Mutating an antibody Fv against a DUF1161 domain-containing protein

The target is a DUF1161 domain-containing protein from Pseudomonadota: MTSILMALLIGSAGPAFAQDQLRETALQMQAGQQFAEKLIQNALPIGKTGDFQLALKEGKNWECLVRIKNGAGYGTTVTADAESPERACVKAVLALNKEKAL

The starting heavy-chain and light-chain variable domains are: VH: EVQLVESGGGLVQPGGSLRLSCVASGLTGILHANSWVRQAPGKGLEWVSAITEIFDETYYSDSVKGRFTISRDSSMNTLYLQMDSLRVEDTAVYFCARDQLRDDDDGDGLEILIVYWGQGTLVTVSS VL: QSVVTQPPSVSAAPGQKVTISCSGGSFNDDDLDVSWYQQLPGTAPKLLIYDNSDRPSGIPDRFSGSKSGTSATLDITGLQTGDEADYYCGTWDSSTEQHVFGGGTKLTVL

Computed backbone of the complex, before any changes:
């Protein structure tokens, strides 16, 4: 759950605007990682652990990868995209959990 | 076991207000929403409103937008429906429901699956 | 108008099979996840089928759901008098961000 992926930052129209965009993206990544840590801790089945990775793709599309740990390796892995890291990770967890029976 | 208990129904005149409450127990998980669904006497089900737990996003049917407000208090496991500017056609049994969130494949949105239902509370809007 | 159509009533004898359809409105086959609800007389609805064909724990397999094209069906086999109820399909309409129910079908067991 502690994996961190450096964001790929997209340049902007000028130096001052580029620095503002970099700062905003870094803050969004940090907030997203904190949210995803809590999400993974609370939204997986009891006794299951997993981790996640966040990345900013071109065009401000965020990707969240979530995977279940299975012994020394990994089991099911899901990715999802959204305009925010929080939504990307929620969408990934929802897709991973869709197989739970009611 | 999930249990949902509605209260706050009653008789009110047109133009009046009521606030419904729904107290939940047995809840687990954070990937849920809560809905209100109503049923006029002798009629079918009509979804009214929902609120998500993870983002506190609210949704309303067109028939109630601007008049009804959904809210929740997570510390008390309580869902509310504030109903203002009531009309005779709002007369119905109002059910509280516990929903699961689903991924909306077409964008940033989330979808709602209604899973558990309370027993309902009657609202009568009449002169 | 996102109108979801069900037959208003169906009937059959004990032991027989009925099929209840749900169609219309702005259904999208790729995004269509249909649920079915049973409402026994004087009671709250109960989830019967979700994700088009899945049964919650405690729902017997004589209740089955399926989806084909722009329509969904609920099949009830081995009809019992206790199945006499109203049945509703439901889905989330992503274009309007609202839940929509069908108009309901009254099942009479003769």
């Amino acid at each position: 759950m502690t994996s961190i992926l450096m964001a790929l930052l997209i340049g902007s129209a000028g130096p001052a605007f580029a620095q503002d965009q970099l700062r905003e993206t870094a803050l969004q990544m940090q907030a997203g990682q904190q949210f995803a840590e809590k999400l993974i801790q609370n939204a997986l089945p009891i006794g299951k652990t997993g981790d996640f990775q966040l990345a900013l793709k071109e065009g401000k599309n965020w990707e969240c990868l979530v995977r279940i740990k299975n012994g020394a390796g990994y089991g099911t892995t899901v990715t999802a995209d959204a305009e925010s890291p929080e939504r990307a990770c929620v969408k990934a967890v929802l897709a991973l959990n869709k197989e739970k029976a009611l | 076991e999930v249990q949902l208990v509605e209260s706050g129904g009653g008789l009110v005149q047109p133009g009046g207000s009521l606030r419904l409450s729904c107290v939940a127990s047995g809840l687990t998980g954070i990937l849920h929403a809560n809905s209100w669904v109503r049923q006029a006497p002798g009629k079918g089900l009509e979804w009214v409103s929902a609120i998500t737990e993870i983002f506190d996003e609210t949704y309303y049917s067109d028939s109630v937008k601007g008049r009804f407000t959904i809210s929740r208090d997570s510390s008390m496991n309580t869902l509310y429906l504030q109903m203002d500017s009531l009309r005779v056609e709002d007369t119905a049994v109002y059910f509280c429901a516990r929903d699961q969130l689903r991924d909306d494949d077409d964008g940033d949105g989330l979808e709602i699956l209604i899973v558990y239902w309370g027993q309902g509370t009657l609202v009568t809007v009449s002169s | 108008q996102s109108v979801v159509t069900q037959p208003p009533s169906v009937s059959a004898a004990p032991g027989q099979k009925v099929t209840i359809s749900c169609s219309g409105g702005s259904f999208n086959d790729d995004d269509l996840d249909v649920s079915w609800y049973q409402q026994l007389p004087g009671t709250a609805p109960k989830l019967l089928i979700y994700d088009n064909s899945d049964r919650p724990s405690g729902i017997p397999d004589r209740f089955s759901g399926s989806k084909s094209g722009t329509s969904a069906t609920l099949d009830i086999t081995g009809l019992q008098t206790g199945d006499e109820a109203d049945y509703y399909c439901g889905t989330w309409d992503s274009s309007t961000e609202q839940h929509v129910f069908g108009g309901g079908t009254k099942l009479t067991v003769l």

The site includes the target's helical F35, V90 and L94, the charged E86, R87 and K91, and the loop residues A43, K100 and terminal L102. Numbering runs sequentially along each chain, without an antibody scheme. Every structure and change in binding here is computed, not measured. Each step is compared with the parent sequence, the best design so far.

Step 1 combines heavy-chain Q100E and L110I with light-chain P56A. Q100 grazes target L102, P56 rests against it, and L110 contacts target V90. Predicted binding is essentially unchanged, so the parent sequence stays. E100 forms a salt bridge with target K100 and I110 meets target L94, but A56 loosens its hold, perhaps offsetting any gain.

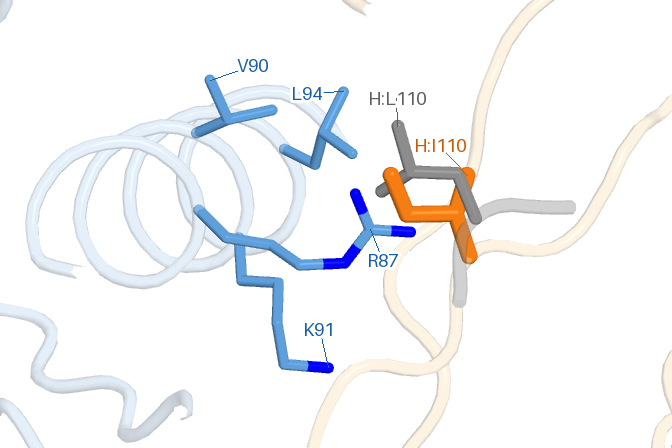
Heavy-chain L110I, old side chain gray and new orange, with target R87, V90, K91 and L94 in blue. The close-ups each come from a single predicted structure, whose polar contacts are dashed; only those that persist from model to model count as bonds in the text.

Step 2 makes heavy-chain F55L, Q100E, D103L and G109E. F55 lies against target F35, E86, R87 and V90, D103 pairs with target K91, and Q100 and G109 make only glancing contacts. The modelled interface improves, and all four are kept. L55 retains its neighbours, E100 pairs with target K100, and E109 makes no lasting contact. L103 trades a salt bridge for packing against target K91, L94 and A95. Covering this largely nonpolar patch may help, as lysine's long stem also suits a hydrocarbon partner.

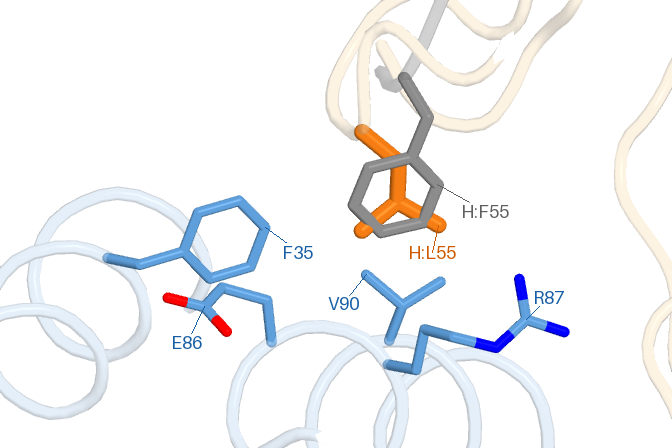
Heavy-chain F55L with target F35, E86, R87 and V90.

Step 3 tries heavy-chain L31D, Y59N and L110G with light-chain S57D. L31 contacts target A43 and L94, Y59 grazes target R87, L110 leans on target K91, and S57 bonds to target L102 through its backbone. This is a far poorer predicted binder and is dropped. It cannot be placed reliably, but a charge on a nonpolar patch and the loss of leucine packing are plausible causes.

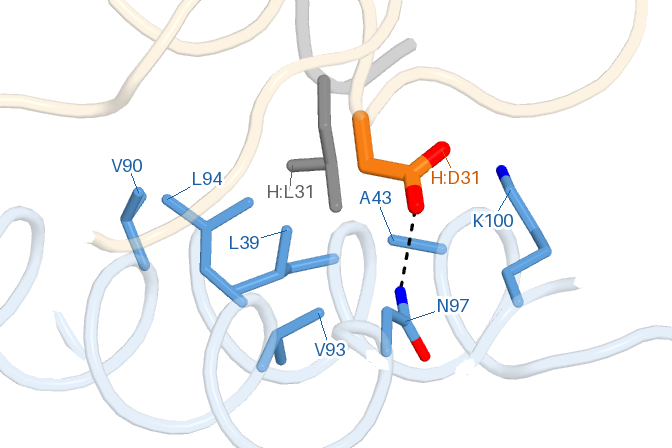
Heavy-chain L31D with target residues including A43, V93 and L94.

Step 4 pairs heavy-chain D105A, at a residue without steady contact, with L110I, at the leucine beside target K91. The result is a better predicted binder and becomes the parent sequence. A105 just reaches target K98, while I110 spans target V90, K91 and L94. Isoleucine's branching may suit this helix face, though it brought no net gain alongside the other mutations of step 1.

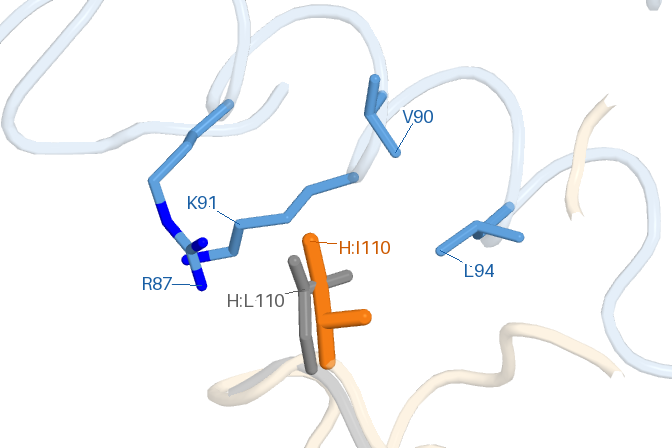
Heavy-chain L110I with target R87, V90, K91 and L94.

Step 5 introduces heavy-chain L31H, L103G, A105I and G107Y. Both leucines contact target L94, while A105 and G107 skim target K98 and K91. The modelled interface deteriorates sharply, and the set is discarded. No dependable pose emerges, possibly because target L94 loses nonpolar cover.

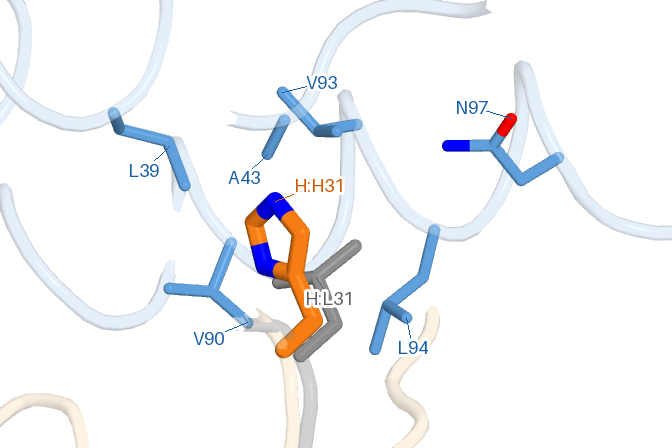
Heavy-chain L31H, overlaid on the parent pose, with target residues including A43 and L94.

Step 6 makes heavy-chain H32S and D108Y with light-chain D30P. Only D108 has a steady contact, a backbone hydrogen bond to target K91. The modelled interface improves, and all three carry forward. Y108 keeps that bond and the others stay out of contact, leaving the gain unexplained.

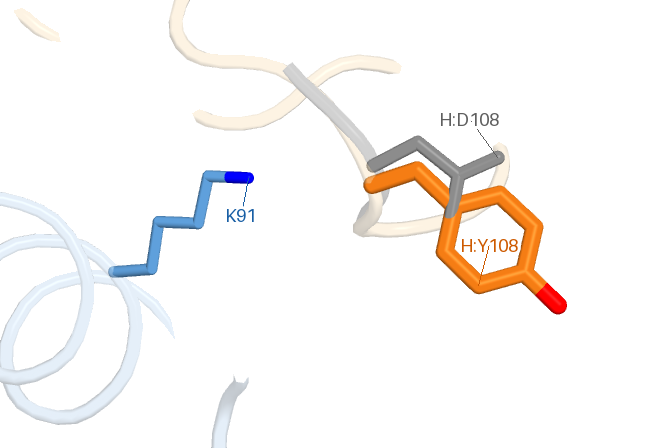
Heavy-chain D108Y with target K91.

Step 7 tests light-chain S53N and Q98A, where neither residue engages the target. Predicted binding holds level and the parent sequence stands. The replacements make no steady contact either, which probably explains the indifference.

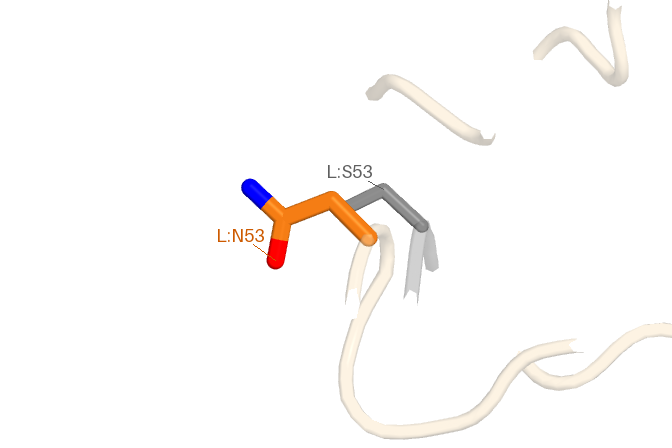
Light-chain S53N, with no target residue near enough to draw.

Step 8 combines heavy-chain I30L and L55T with light-chain D51S and S57V. I30 contacts target N42 and A43, L55 covers the patch around target V90, D51 sits near the like-charged target E99, and S57 bonds to target L102. A much poorer predicted binder results and is set aside. Its placement is uncertain, though threonine may be too short to replace leucine.

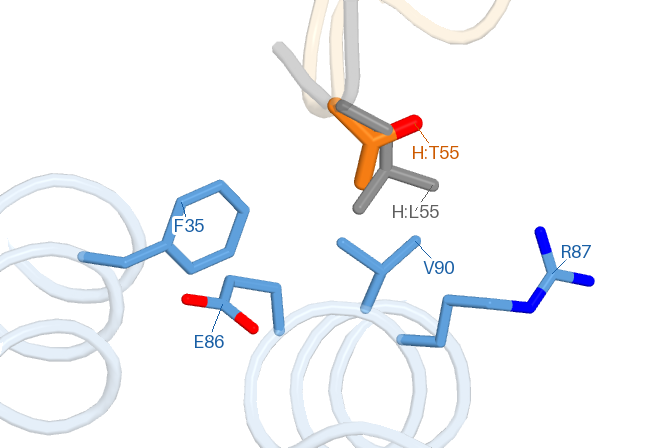
Heavy-chain L55T, overlaid on the parent pose, with target F35, E86, R87 and V90.

Step 9 brings heavy-chain T52I, R102K and E111R with light-chain S95N. Only R102 engages the target, hydrogen bonding to its K100 backbone. This better predicted binder becomes the parent sequence. K102 merely brushes the target, the other three remain out of contact, and heavy-chain I110 now also reaches target R87. Any benefit may be indirect, through loop shape.

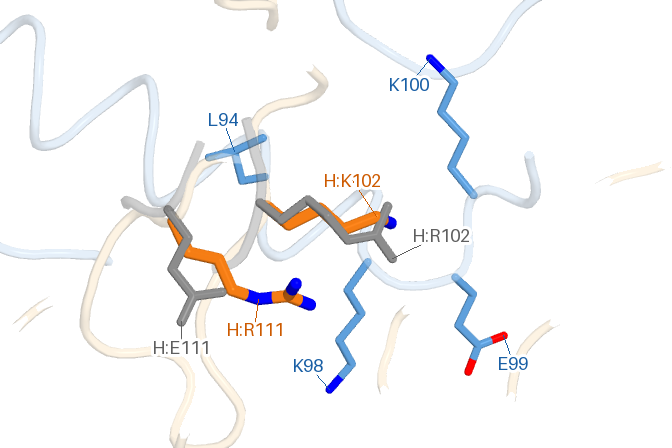
Heavy-chain R102K and E111R with target L94, K98, E99 and K100.

Step 10 tries heavy-chain L31A, Y59R and K102L with light-chain R55K. L31 rests on target A43 and L94, and the others touch the target only lightly. The modelled interface deteriorates greatly, so none is kept. The pose shifts, A31 bonds to target A43 through its backbone, and heavy-chain E57 loses its salt bridge to target R87. Alanine may be too small to anchor the loop.

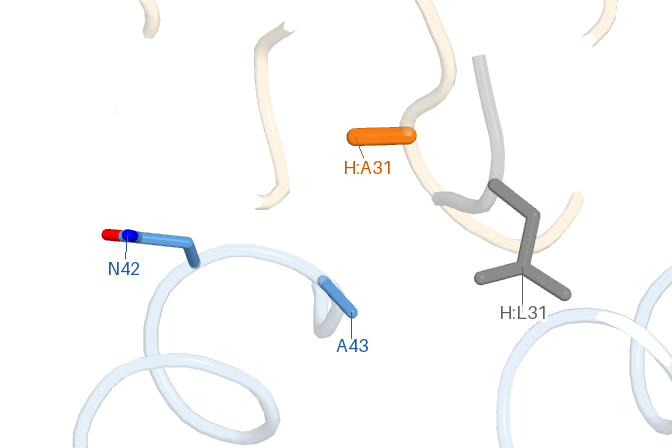
Heavy-chain L31A with target N42 and A43, the parent overlaid on the new pose.

Step 11 makes heavy-chain I54F, L55Y, E57W and K102W. L55 contacts target E86, R87 and V90, E57 pairs with target R87, and I54 and K102 touch lightly. The variant is a far poorer predicted binder and is rejected. W57 takes over the patch, Y55 contacts target F35 instead, and F54 and W102 meet target N42 and K100. Crowded rings and the loss of E57's salt bridge may outweigh the new packing.

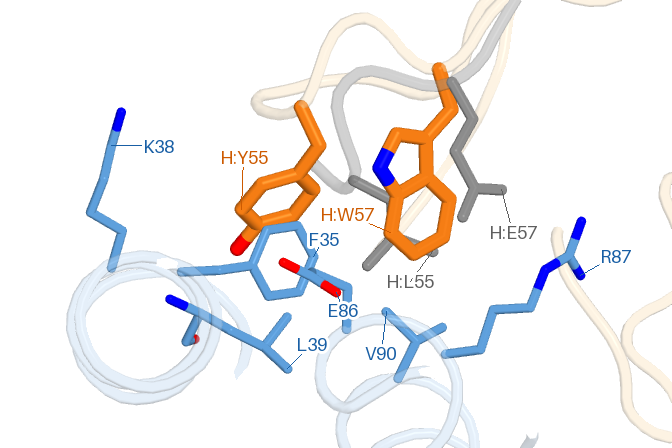
Heavy-chain L55Y and E57W with target F35, E86, R87 and V90, the parent overlaid on the new pose.

Step 12 combines heavy-chain I110M and L113A with light-chain Y50L. I110 spans target R87, V90, K91 and L94. L113 grazes target L102, which Y50 both lies against and hydrogen bonds to. The modelled interface deteriorates, and the parent sequence remains. M110 misses target V90, and A113 and L50 lose contact, probably loosening the grip on the target's tail.

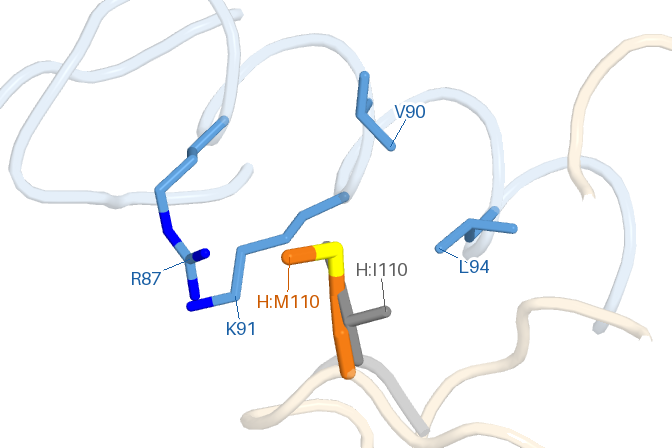
Heavy-chain I110M with target R87, V90, K91 and L94.

Step 13 pairs heavy-chain I110W, on that same helix face, with light-chain S57W, at the backbone bond to target L102. This poorer predicted binder is also dropped. W57 preserves the bond, but W110 misses target L94, suggesting that a broad ring fits less well.

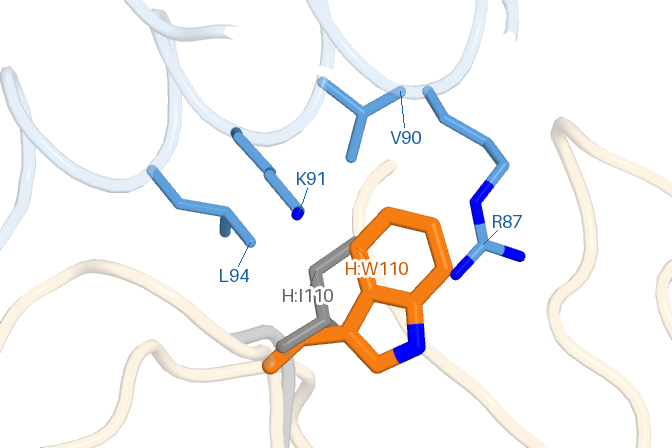
Heavy-chain I110W with target R87, V90, K91 and L94.

Step 14 makes heavy-chain I30R, I54W, L103R and L113I. I30 contacts target A43, L103 covers target K91, L94 and A95, and the others touch lightly. The modelled interface deteriorates markedly, and nothing is retained. Both arginines add hydrogen bonds to the target backbone, W54 packs broadly around target L39, and I113 loses contact. The new contacts do not explain the decline, though a positive charge beside target K91 could be costly.

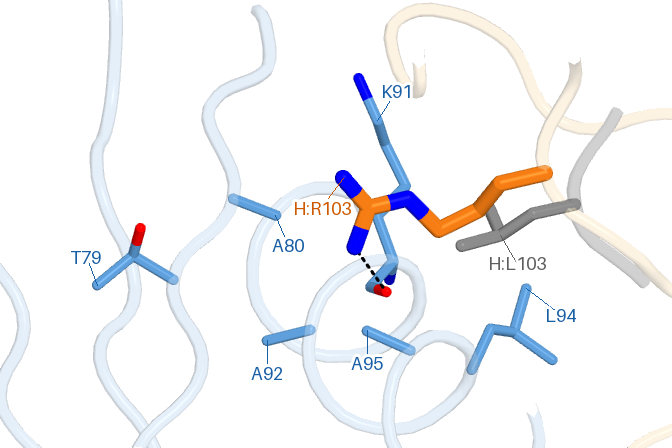
Heavy-chain L103R with target residues including K91, L94 and A95.

Step 15 tests heavy-chain L55S, beside target E86, R87 and V90, with light-chain Y50V, beside target L102. The pair gives a far poorer predicted binder and is discarded. S55 contacts only target F35, and V50 has no steady partner. Both side chains are probably too short for their old roles.

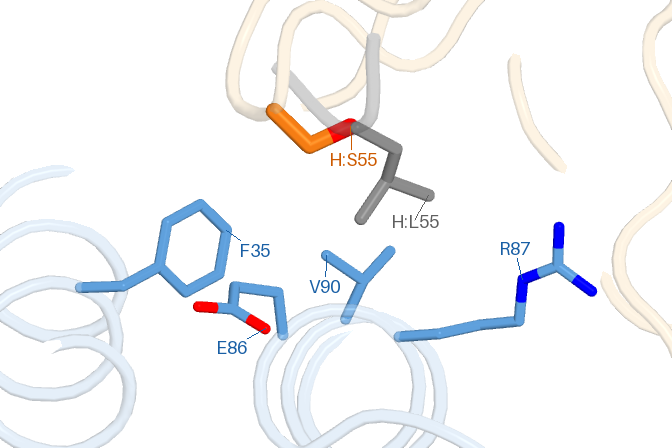
Heavy-chain L55S with target F35, E86, R87 and V90.

The best design carries the mutations of steps 2, 4, 6 and 9. It is a far better predicted binder than the start, with a confidently modelled interface: VH: EVQLVESGGGLVQPGGSLRLSCVASGLTGILSANSWVRQAPGKGLEWVSAIIEILDETYYSDSVKGRFTISRDSSMNTLYLQMDSLRVEDTAVYFCARDELKLDADGYEIRILIVYWGQGTLVTVSS VL: QSVVTQPPSVSAAPGQKVTISCSGGSFNDPDLDVSWYQQLPGTAPKLLIYDNSDRPSGIPDRFSGSKSGTSATLDITGLQTGDEADYYCGTWDSNTEQHVFGGGTKLTVL

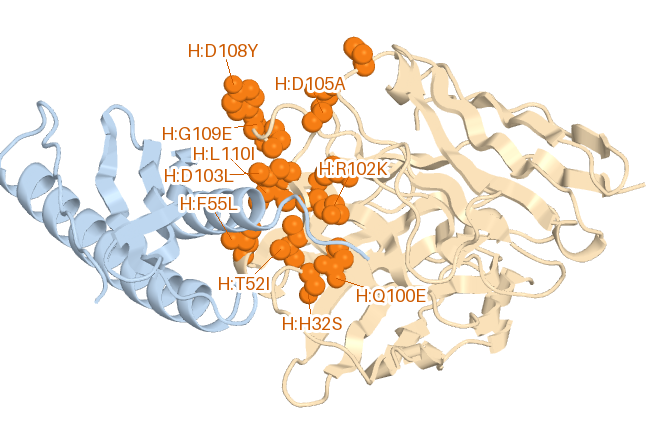
The final complex, target pale blue and binder pale orange, with mutated side chains as orange spheres.

The predictions favor medium-sized aliphatic side chains over the target's A43 and its R87 to A95 helix face: heavy-chain I30, L31, L55, L101, L103 and I110. They also favor an acid at heavy-chain 57 to pair with target R87. Target L102 is held by light-chain Y50, P56 and the S57 backbone, together with heavy-chain E100 and V115.

Mutations always came in groups, so individual credit is uncertain. Even so, the predictions argue against shrinking the aliphatic anchors, making them polar or charged, crowding them with large rings, or replacing light-chain Y50 with an aliphatic residue.